# A nanobody against a TGS domain-containing protein

The target is a TGS domain-containing protein from Actinobacteria bacterium 13_1_20CM_4_69_9: MEFRESASALEEVVRRLSDELGLISFFTAGDKETRAWTLRHGETAIDAAATIHSDIARGFIRCEVIRWDDLVRAGSHAEAARAGLQRLEGKTYEVQDGDVLNVRFNV

The starting binder is a nanobody: QVQLQESGGGLVQAGGSLRLSCAASGSISSVNSVGWYRQAPGKQREFVAISAPGFDYYAGSVKGRFTISRDNAKNTVYLQMNSLEPEDTAVYYCNVFLDGTHYWGQGTQVTVSA

Computed backbone of the complex, before any changes:
Amino acid sequence: MEFRESASALEEVVRRLSDELGLISFFTAGDKETRAWTLRHGETAIDAAATIHSDIARGFIRCEVIRWDDLVRAGSHAEAARAGLQRLEGKTYEVQDGDVLNVRFNV
Amino acid sequence: QVQLQESGGGLVQAGGSLRLSCAASGSISSVNSVGWYRQAPGKQREFVAISAPGFDYYAGSVKGRFTISRDNAKNTVYLQMNSLEPEDTAVYYCNVFLDGTHYWGQGTQVTVSA
Repeated sequence: MEFRESASALEEVVRRLSDELGLISFFTAGDKETRAWTLRHGETAIDAAATIHSDIARGFIRCEVIRWDDLVRAGSHAEAARAGLQRLEGKTYEVQDGDVLNVRFNV
Repeated sequence: QVQLQESGGGLVQAGGSLRLSCAASGSISSVNSVGWYRQAPGKQREFVAISAPGFDYYAGSVKGRFTISRDNAKNTVYLQMNSLEPEDTAVYYCNVFLDGTHYWGQGTQVTVSA
């Protein structure tokens, strides 16, 4: 899935959840697949990891964070990272609506 | 309830390859993640690979040799195992993680001879 085609879908999901239920959305996005995930407002990177897989949470090292619109504009994770748009966050980082996350772990 | 059935295990010489398959009883397109684990005799079950949407993760001992994949249309998870070593000998278990719950297959034996 190219990031440009997924941008419209991502924007719509983020807007809907933020407006209606006090929920937030984060995304996992790779070359082949992007998925939206739902958290309650106030939940953190460890909660996001646990939603994806309990072993990812158990072995949590760090969370790589890029804003969805920064990723779309950059065109790839590599370009976003090169542009300095990627942040590293710990397990207590409160996930923000529209964050694209990659959780690094070791178990 | 997701039911999982592994296949493709067997006996192979060191340096060889095997491809494991895991058939799921229902759709895997919306599950949180899928994975492979293994358990050698007398050892604890250990993580081999996890595929979450967007990213694949591997245990250090198999990185570069094993590849997890899935075919959502066929509800099947795969593990391609290359450059097999005797230390890879184990029962391999398919895993699906859905809404906080792990689902497991019965396992398939992989034996790598020197």

The target's site includes a helical stretch around Ile52, His53 and Ser54, and strands carrying Thr28, Arg35, Trp37 and Asn102 to Phe105. Numbering runs sequentially along each chain, without an antibody numbering scheme, and every replacement is in the binder. All structures and binding effects here come from modelling, and none is an experimental result.

## The target's helix and neighboring strands

What follows from changing valine 31 to tryptophan and phenylalanine 97 to threonine? The pair is predicted to impair binding greatly, and no reliable pose emerges. In the starting binder, Val31 in CDR1 hydrogen-bonds through its backbone to the target's Arg35, while Phe97 in CDR3 rests on the target's Ile52, His53 and Ser54. Threonine may be too small to cover that patch.

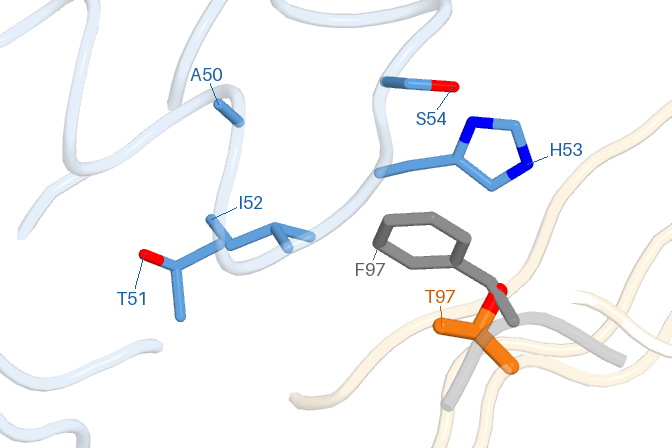
Phenylalanine 97 to threonine, overlaid on the earlier pose near the target's Ile52, His53 and Ser54, with the old side chain gray, the new one orange and target residues blue. Only one of the repeated predictions is pictured each time, with dashes for its possible hydrogen bonds; the text counts only contacts that most of the models share.

How does the binder fare with valine 31 to tyrosine and proline 53 to methionine? The calculation disfavors this trial. Tyr31 keeps the backbone bond. Met53, in CDR2, trades proline's contacts with the target's Glu33, Arg35 and Trp37 for packing on Thr28, Ile52 and Val103. New backbone bonds form, but the binder's Phe47 and Tyr57 lose the target's Phe105 and Ile56, respectively, perhaps because removing rigid proline reshapes the loop.

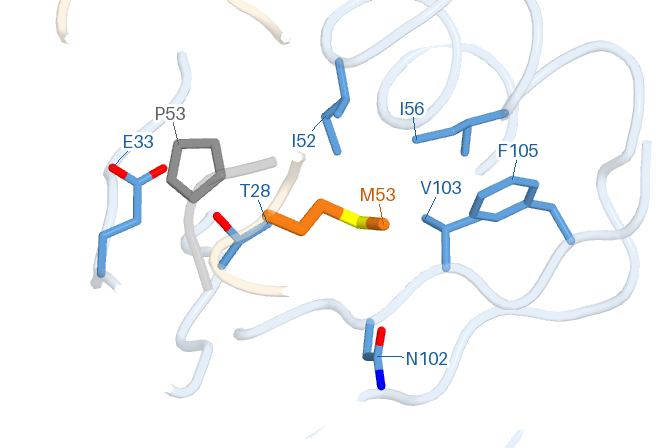
Proline 53 to methionine, with the target's Thr28, Glu33, Ile52 and Val103.

What about valine 31 to arginine with phenylalanine 97 to tyrosine? Predicted binding is severely impaired, with no dependable pose. Arginine may be repelled by the target's Arg35, though this trial cannot separate the two replacements.

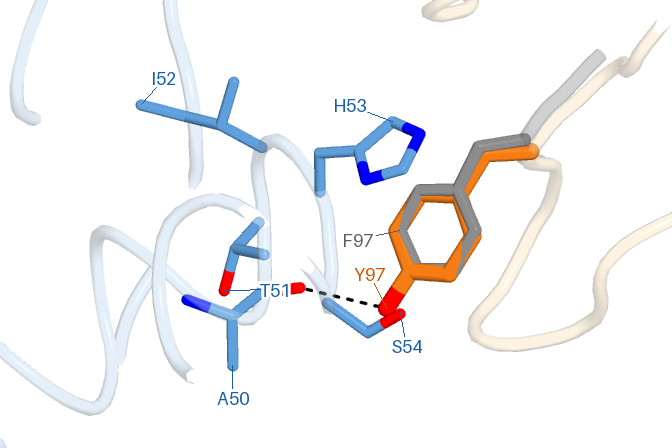
Phenylalanine 97 to tyrosine, beside the target's Ile52, His53 and Ser54.

Does it matter if phenylalanine 55 goes to tyrosine and phenylalanine 97 to asparagine? The calculation strongly disfavors the pair and cannot place the binder confidently. The binder's Phe55 originally lies against the target's Ala29 and Asn102. Both replacements add polarity where a nonpolar ring sat, which may weaken packing.

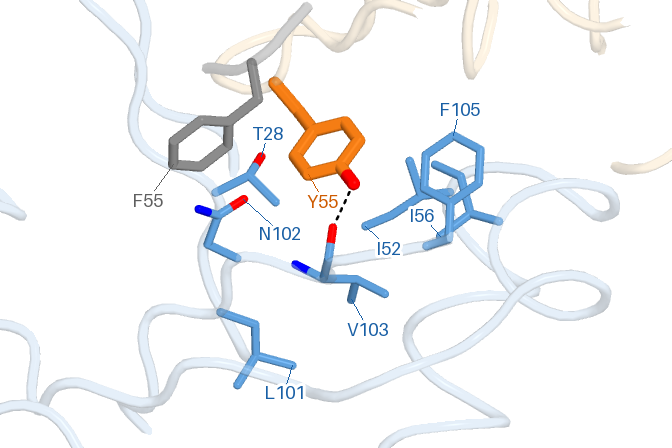
Phenylalanine 55 to tyrosine, with the target's Thr28, Ile52, Ile56 and Asn102.

## Around the target's Arg35 and His53

What happens with asparagine 32 to aspartate and phenylalanine 97 to arginine? A large impairment of binding is predicted, and the pose is uncertain. The binder's Asn32 normally touches the target's Trp37 and hydrogen-bonds to the Thr51 backbone. Arginine at 97 puts a flexible, charged chain where a flat ring covered the helix, a plausible mismatch.

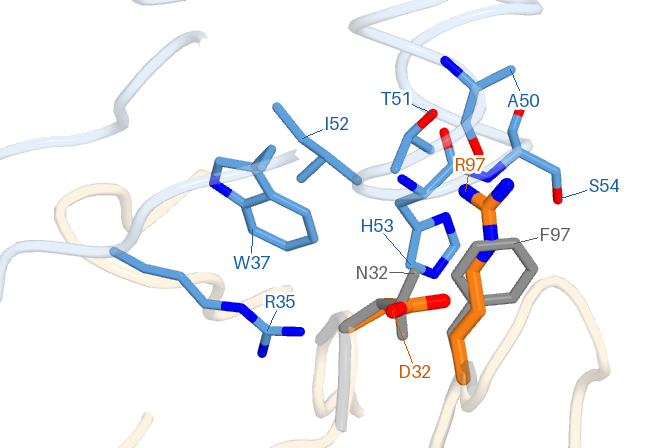
Phenylalanine 97 to arginine and asparagine 32 to aspartate, overlaid on the earlier pose near the target's Arg35, Trp37 and His53.

Where do proline 53 to serine and phenylalanine 97 to tyrosine lead? Predicted binding is essentially unchanged, so the starting binder remains the best design so far. Tyr97 preserves the ring's packing and adds a hydrogen bond to the target's Ala50 backbone. The binder's Ser53 only grazes the target, while its Asn32 gains a backbone bond to the target's Arg35. Gains and losses may cancel.

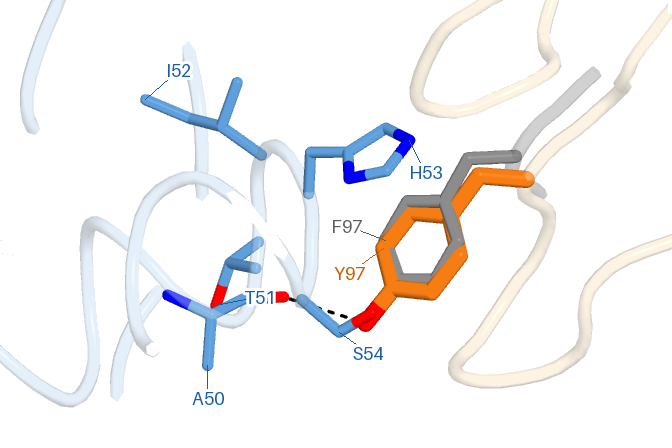
Phenylalanine 97 to tyrosine, with the target's Ala50, Ile52, His53 and Ser54.

What comes of asparagine 32 to aspartate with histidine 102 to asparagine? This trial is predicted to improve binding, and both replacements are carried forward. Asp32 gives up the bond to the target's Thr51 but forms a salt bridge with Arg35, still touching Trp37. The binder's Asn102 hydrogen-bonds to both His53 and Ser54 of the target, where histidine bonded only to Ser54. The binder's Ala52 also takes over from Pro53 against the target's Trp37. Either replacement could account for the gain.

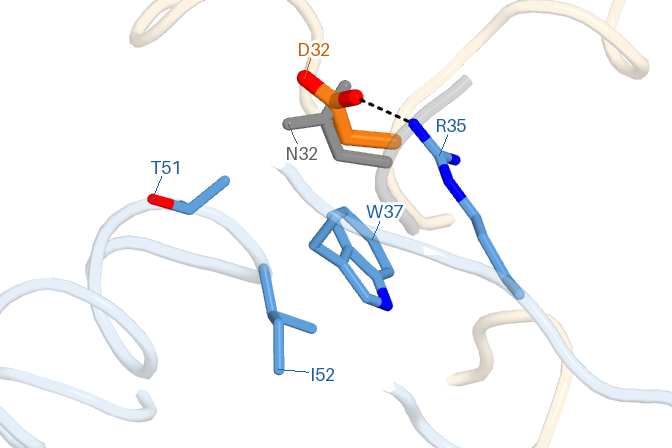
Asparagine 32 to aspartate, with the target's Arg35, Trp37 and Thr51.

How do serine 33 to alanine and phenylalanine 55 to tyrosine compare with the best design so far? They are heavily disfavored by the calculation, which finds no trustworthy pose. Alanine lacks the hydroxyl that lets the binder's Ser33 bond to the target's Ile52 backbone. The binder's Phe55 now sits on the target's Thr28, Ile52 and Ile56, a largely nonpolar patch where an added hydroxyl may fit poorly.

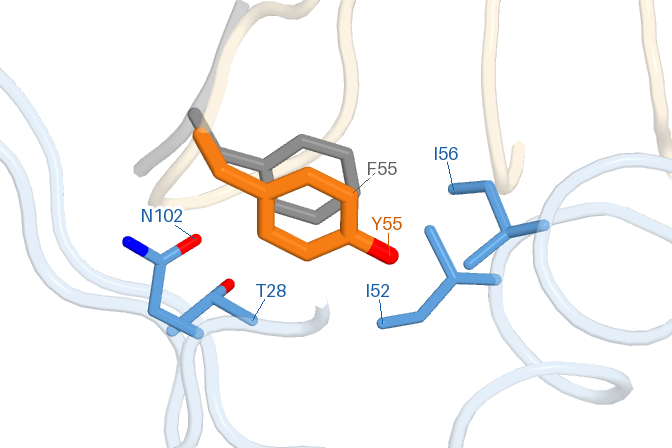
Phenylalanine 55 to tyrosine, overlaid on the earlier pose by the target's Thr28, Ile52 and Ile56.

## The CDR2 and CDR3 contacts

What is the effect of valine 31 to glutamine and phenylalanine 55 to arginine? Binding is predicted to be much impaired. Gln31 touches the target's Arg35 without the backbone bond, and the binder's Asp32 loses its salt bridge. Arg55 leaves the nonpolar patch and hydrogen-bonds to the target's Asn102, close to the like charge of Arg104. Lost packing and repulsion probably contribute.

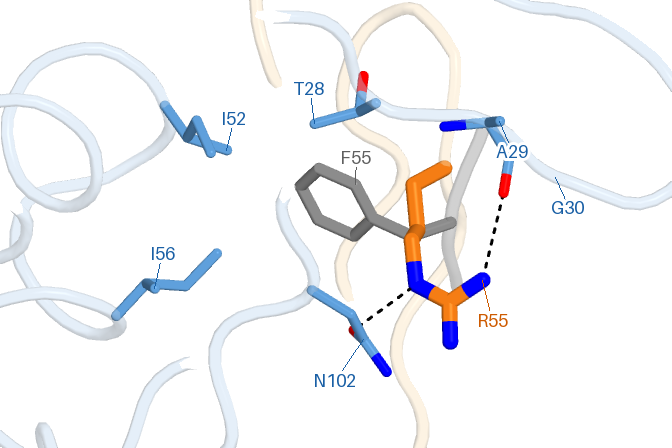
Phenylalanine 55 to arginine, with the target's Thr28, Ile52, Ile56 and Asn102.

And phenylalanine 55 to tyrosine with phenylalanine 97 to asparagine, on this background? The calculation again strongly disfavors them, leaving the pose unresolved. Both original rings touch the target's Ile52, so its nonpolar cover may suffer twice.

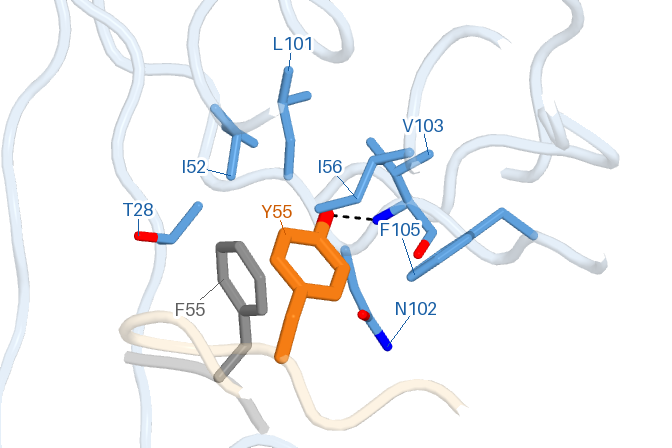
Phenylalanine 55 to tyrosine, near the target's Ile52, Ile56, Val103 and Phe105.

What do phenylalanine 97 to glycine and asparagine 102 to histidine do? They are predicted to impair binding sharply, with no credible pose. The starting binder accommodates histidine at 102, so stripping the side chain from 97 is the likelier cause.

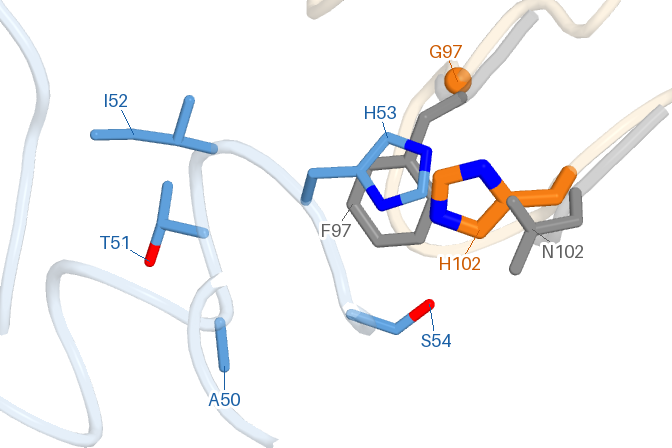
Asparagine 102 to histidine and phenylalanine 97 to glycine, overlaid on the earlier pose at the target's Ile52, His53 and Ser54.

How does serine 33 to aspartate go with phenylalanine 97 to tyrosine? The pair is strongly disfavored by the calculation, and its placement is unreliable. Tyr97 was tolerated once, so suspicion falls on Asp33, whose charged side chain cannot donate a hydrogen bond to the target's Ile52 backbone as serine can.

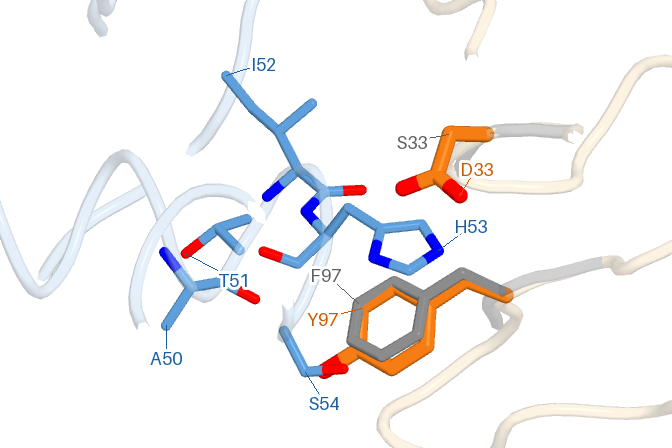
Phenylalanine 97 to tyrosine and serine 33 to aspartate, overlaid on the earlier pose by the target's Ile52 and His53.

What results from aspartate 32 to asparagine and tyrosine 57 to methionine? The calculation favors this trial, which becomes the best design so far. The restored Asn32 exchanges the salt bridge for hydrogen bonds with the target's Arg35 and Thr51. Met57 gives up tyrosine's bonds to the target's Asn102 and Val103 and its contact with Ile56, lying instead along Arg104 and Phe105. The binder's Phe55 gains the target's Val103. Flexible methionine may let this nonpolar cluster settle better, though its share is not isolated.

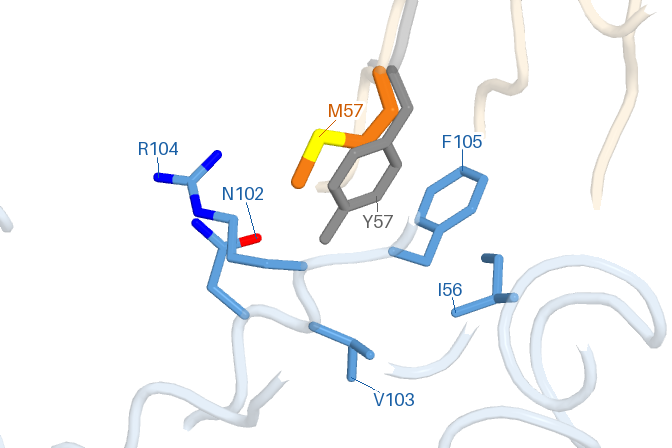
Tyrosine 57 to methionine, with the target's Val103, Arg104 and Phe105.

What if methionine 57 goes to tyrosine and asparagine 102 to aspartate? A large impairment is predicted. Tyr57 recovers its hydrogen bonds but drops the contact with the target's Arg104. The binder's Asp102 bonds to the target's His53 and loses Ser54. Even with a further bond from the binder's Tyr37 to that histidine, the added hydrogen bonds apparently do not compensate.

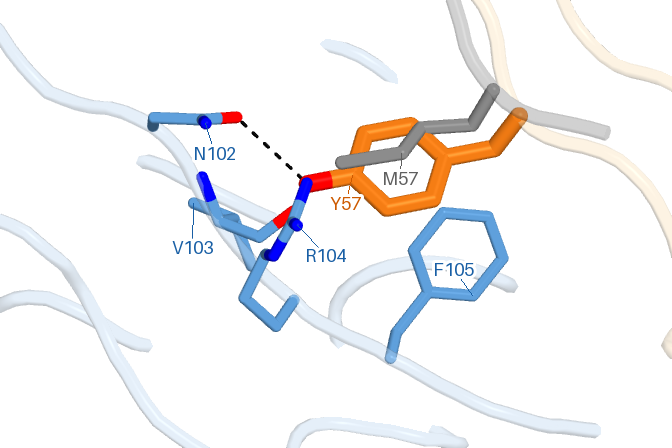
Methionine 57 to tyrosine, with the target's Asn102, Val103, Arg104 and Phe105.

## The CDR2 turn and the helix contacts

How are alanine 52 to phenylalanine and glycine 54 to methionine received? The calculation disfavors them by a wide margin and settles on no firm pose. The binder's Ala52 touches the target's Trp37, and its Gly54 skims the target's Thr28 to Gly30 and Glu33. Two bulky side chains may crowd this turn.

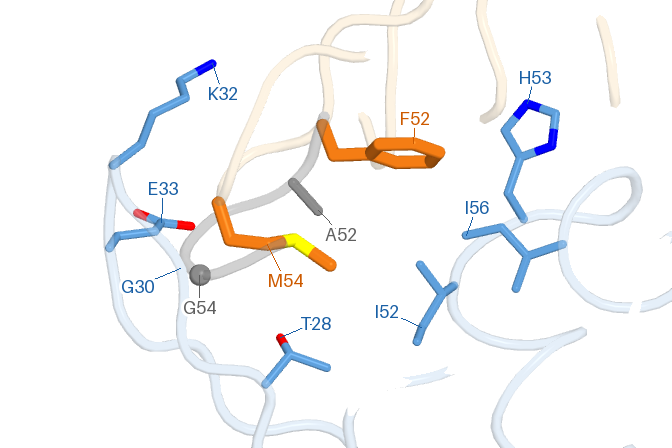
Glycine 54 to methionine and alanine 52 to phenylalanine, with the target's Thr28, Gly30, Glu33 and Ile52.

What becomes of the design with serine 33 to glycine and proline 53 to lysine? Predicted binding is greatly impaired, and the pose is doubtful. Glycine removes the hydroxyl facing the target's Ile52, while lysine may loosen the turn and bring positive charge near the target's Arg35.

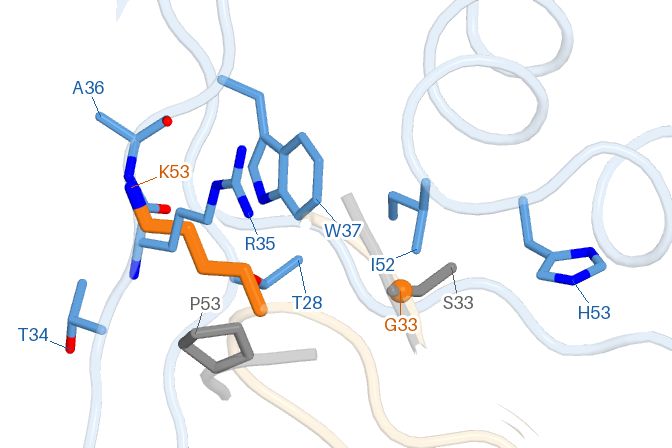
Proline 53 to lysine and serine 33 to glycine, overlaid on the earlier pose near the target's Thr28, Arg35 and Ile52.

What about glycine 54 to serine and asparagine 102 to threonine? These are strongly disfavored by the calculation, with no secure pose. The turn may need glycine's backbone freedom, or threonine may be too short to bridge the target's His53 and Ser54. The old contacts cannot decide between these.

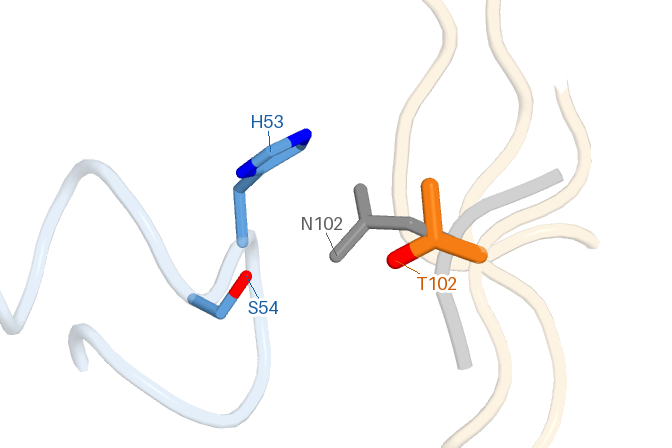
Asparagine 102 to threonine, overlaid on the earlier pose beside the target's His53 and Ser54.

Where does the binder stand after phenylalanine 97 to asparagine and asparagine 102 to aspartate? The pair is predicted to impair binding severely and yields no convincing pose. It removes both the ring and an amide hydrogen-bond donor facing the target's His53 and Ser54, probably weakening CDR3's hold.

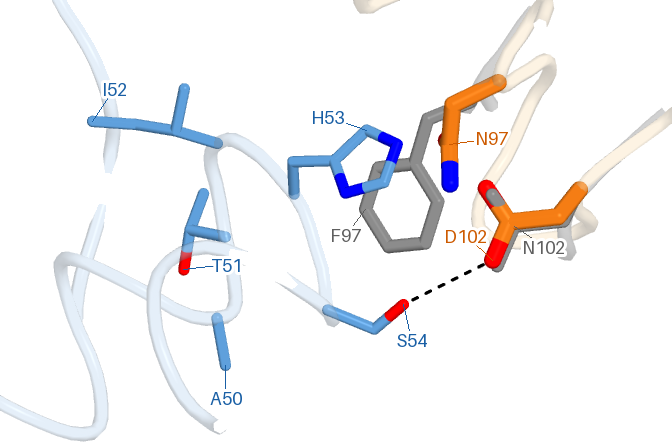
Phenylalanine 97 to asparagine and asparagine 102 to aspartate, with the target's Ile52, His53 and Ser54.

What follows from proline 53 to histidine and phenylalanine 97 to threonine? The calculation heavily disfavors this trial, and the pose is undetermined. Packing may suffer both at the target's Glu33 and Arg35, where proline sat, and along its helix.

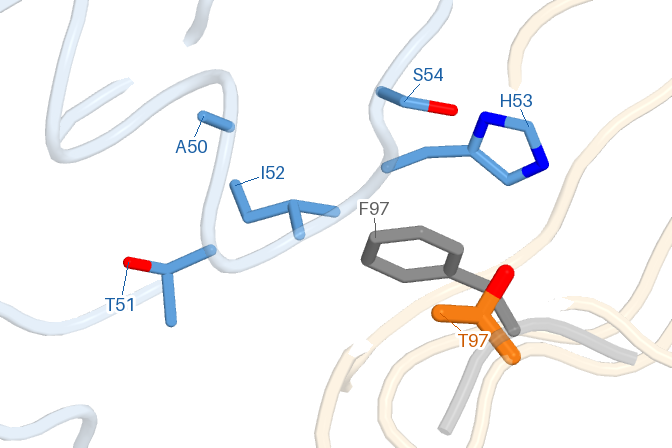
Phenylalanine 97 to threonine, overlaid on the earlier pose at the target's Ile52, His53 and Ser54.

## What this target wants

The best design overall carries tyrosine 57 to methionine and histidine 102 to asparagine, and is predicted to bind far better than the start, with a confidently modelled interface: QVQLQESGGGLVQAGGSLRLSCAASGSISSVNSVGWYRQAPGKQREFVAISAPGFDMYAGSVKGRFTISRDNAKNTVYLQMNSLEPEDTAVYYCNVFLDGTNYWGQGTQVTVSA

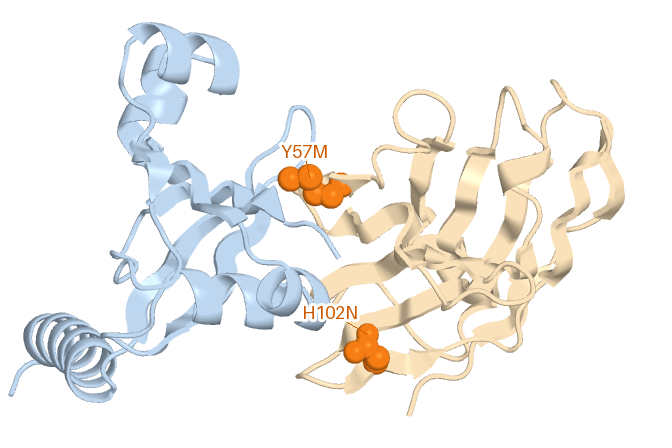
The final complex, with the target pale blue, the binder pale orange and side chains that differ from the start as orange spheres.

Because replacements come in pairs, preferences at single positions are inferences. At the target's helix, the predictions favor an aromatic ring at binder position 97, an amide at 102 bonding to the target's His53 and Ser54, and serine at 33 reaching the target's Ile52 backbone. They favor nonpolar binder side chains, Phe47, Ile50, Phe55 and Met57, around the target's Ile56 and Phe105. Near the target's Arg35 and Trp37, they favor the binder's Val31, asparagine or aspartate at 32, and a compact Ala52, Pro53 and Gly54 turn.

The predictions argue against nonaromatic residues at binder position 97, tyrosine or arginine at 55, losing serine at 33, aspartate or threonine at 102, bulk in the CDR2 turn, and positive charge near the target's Arg35 or Arg104.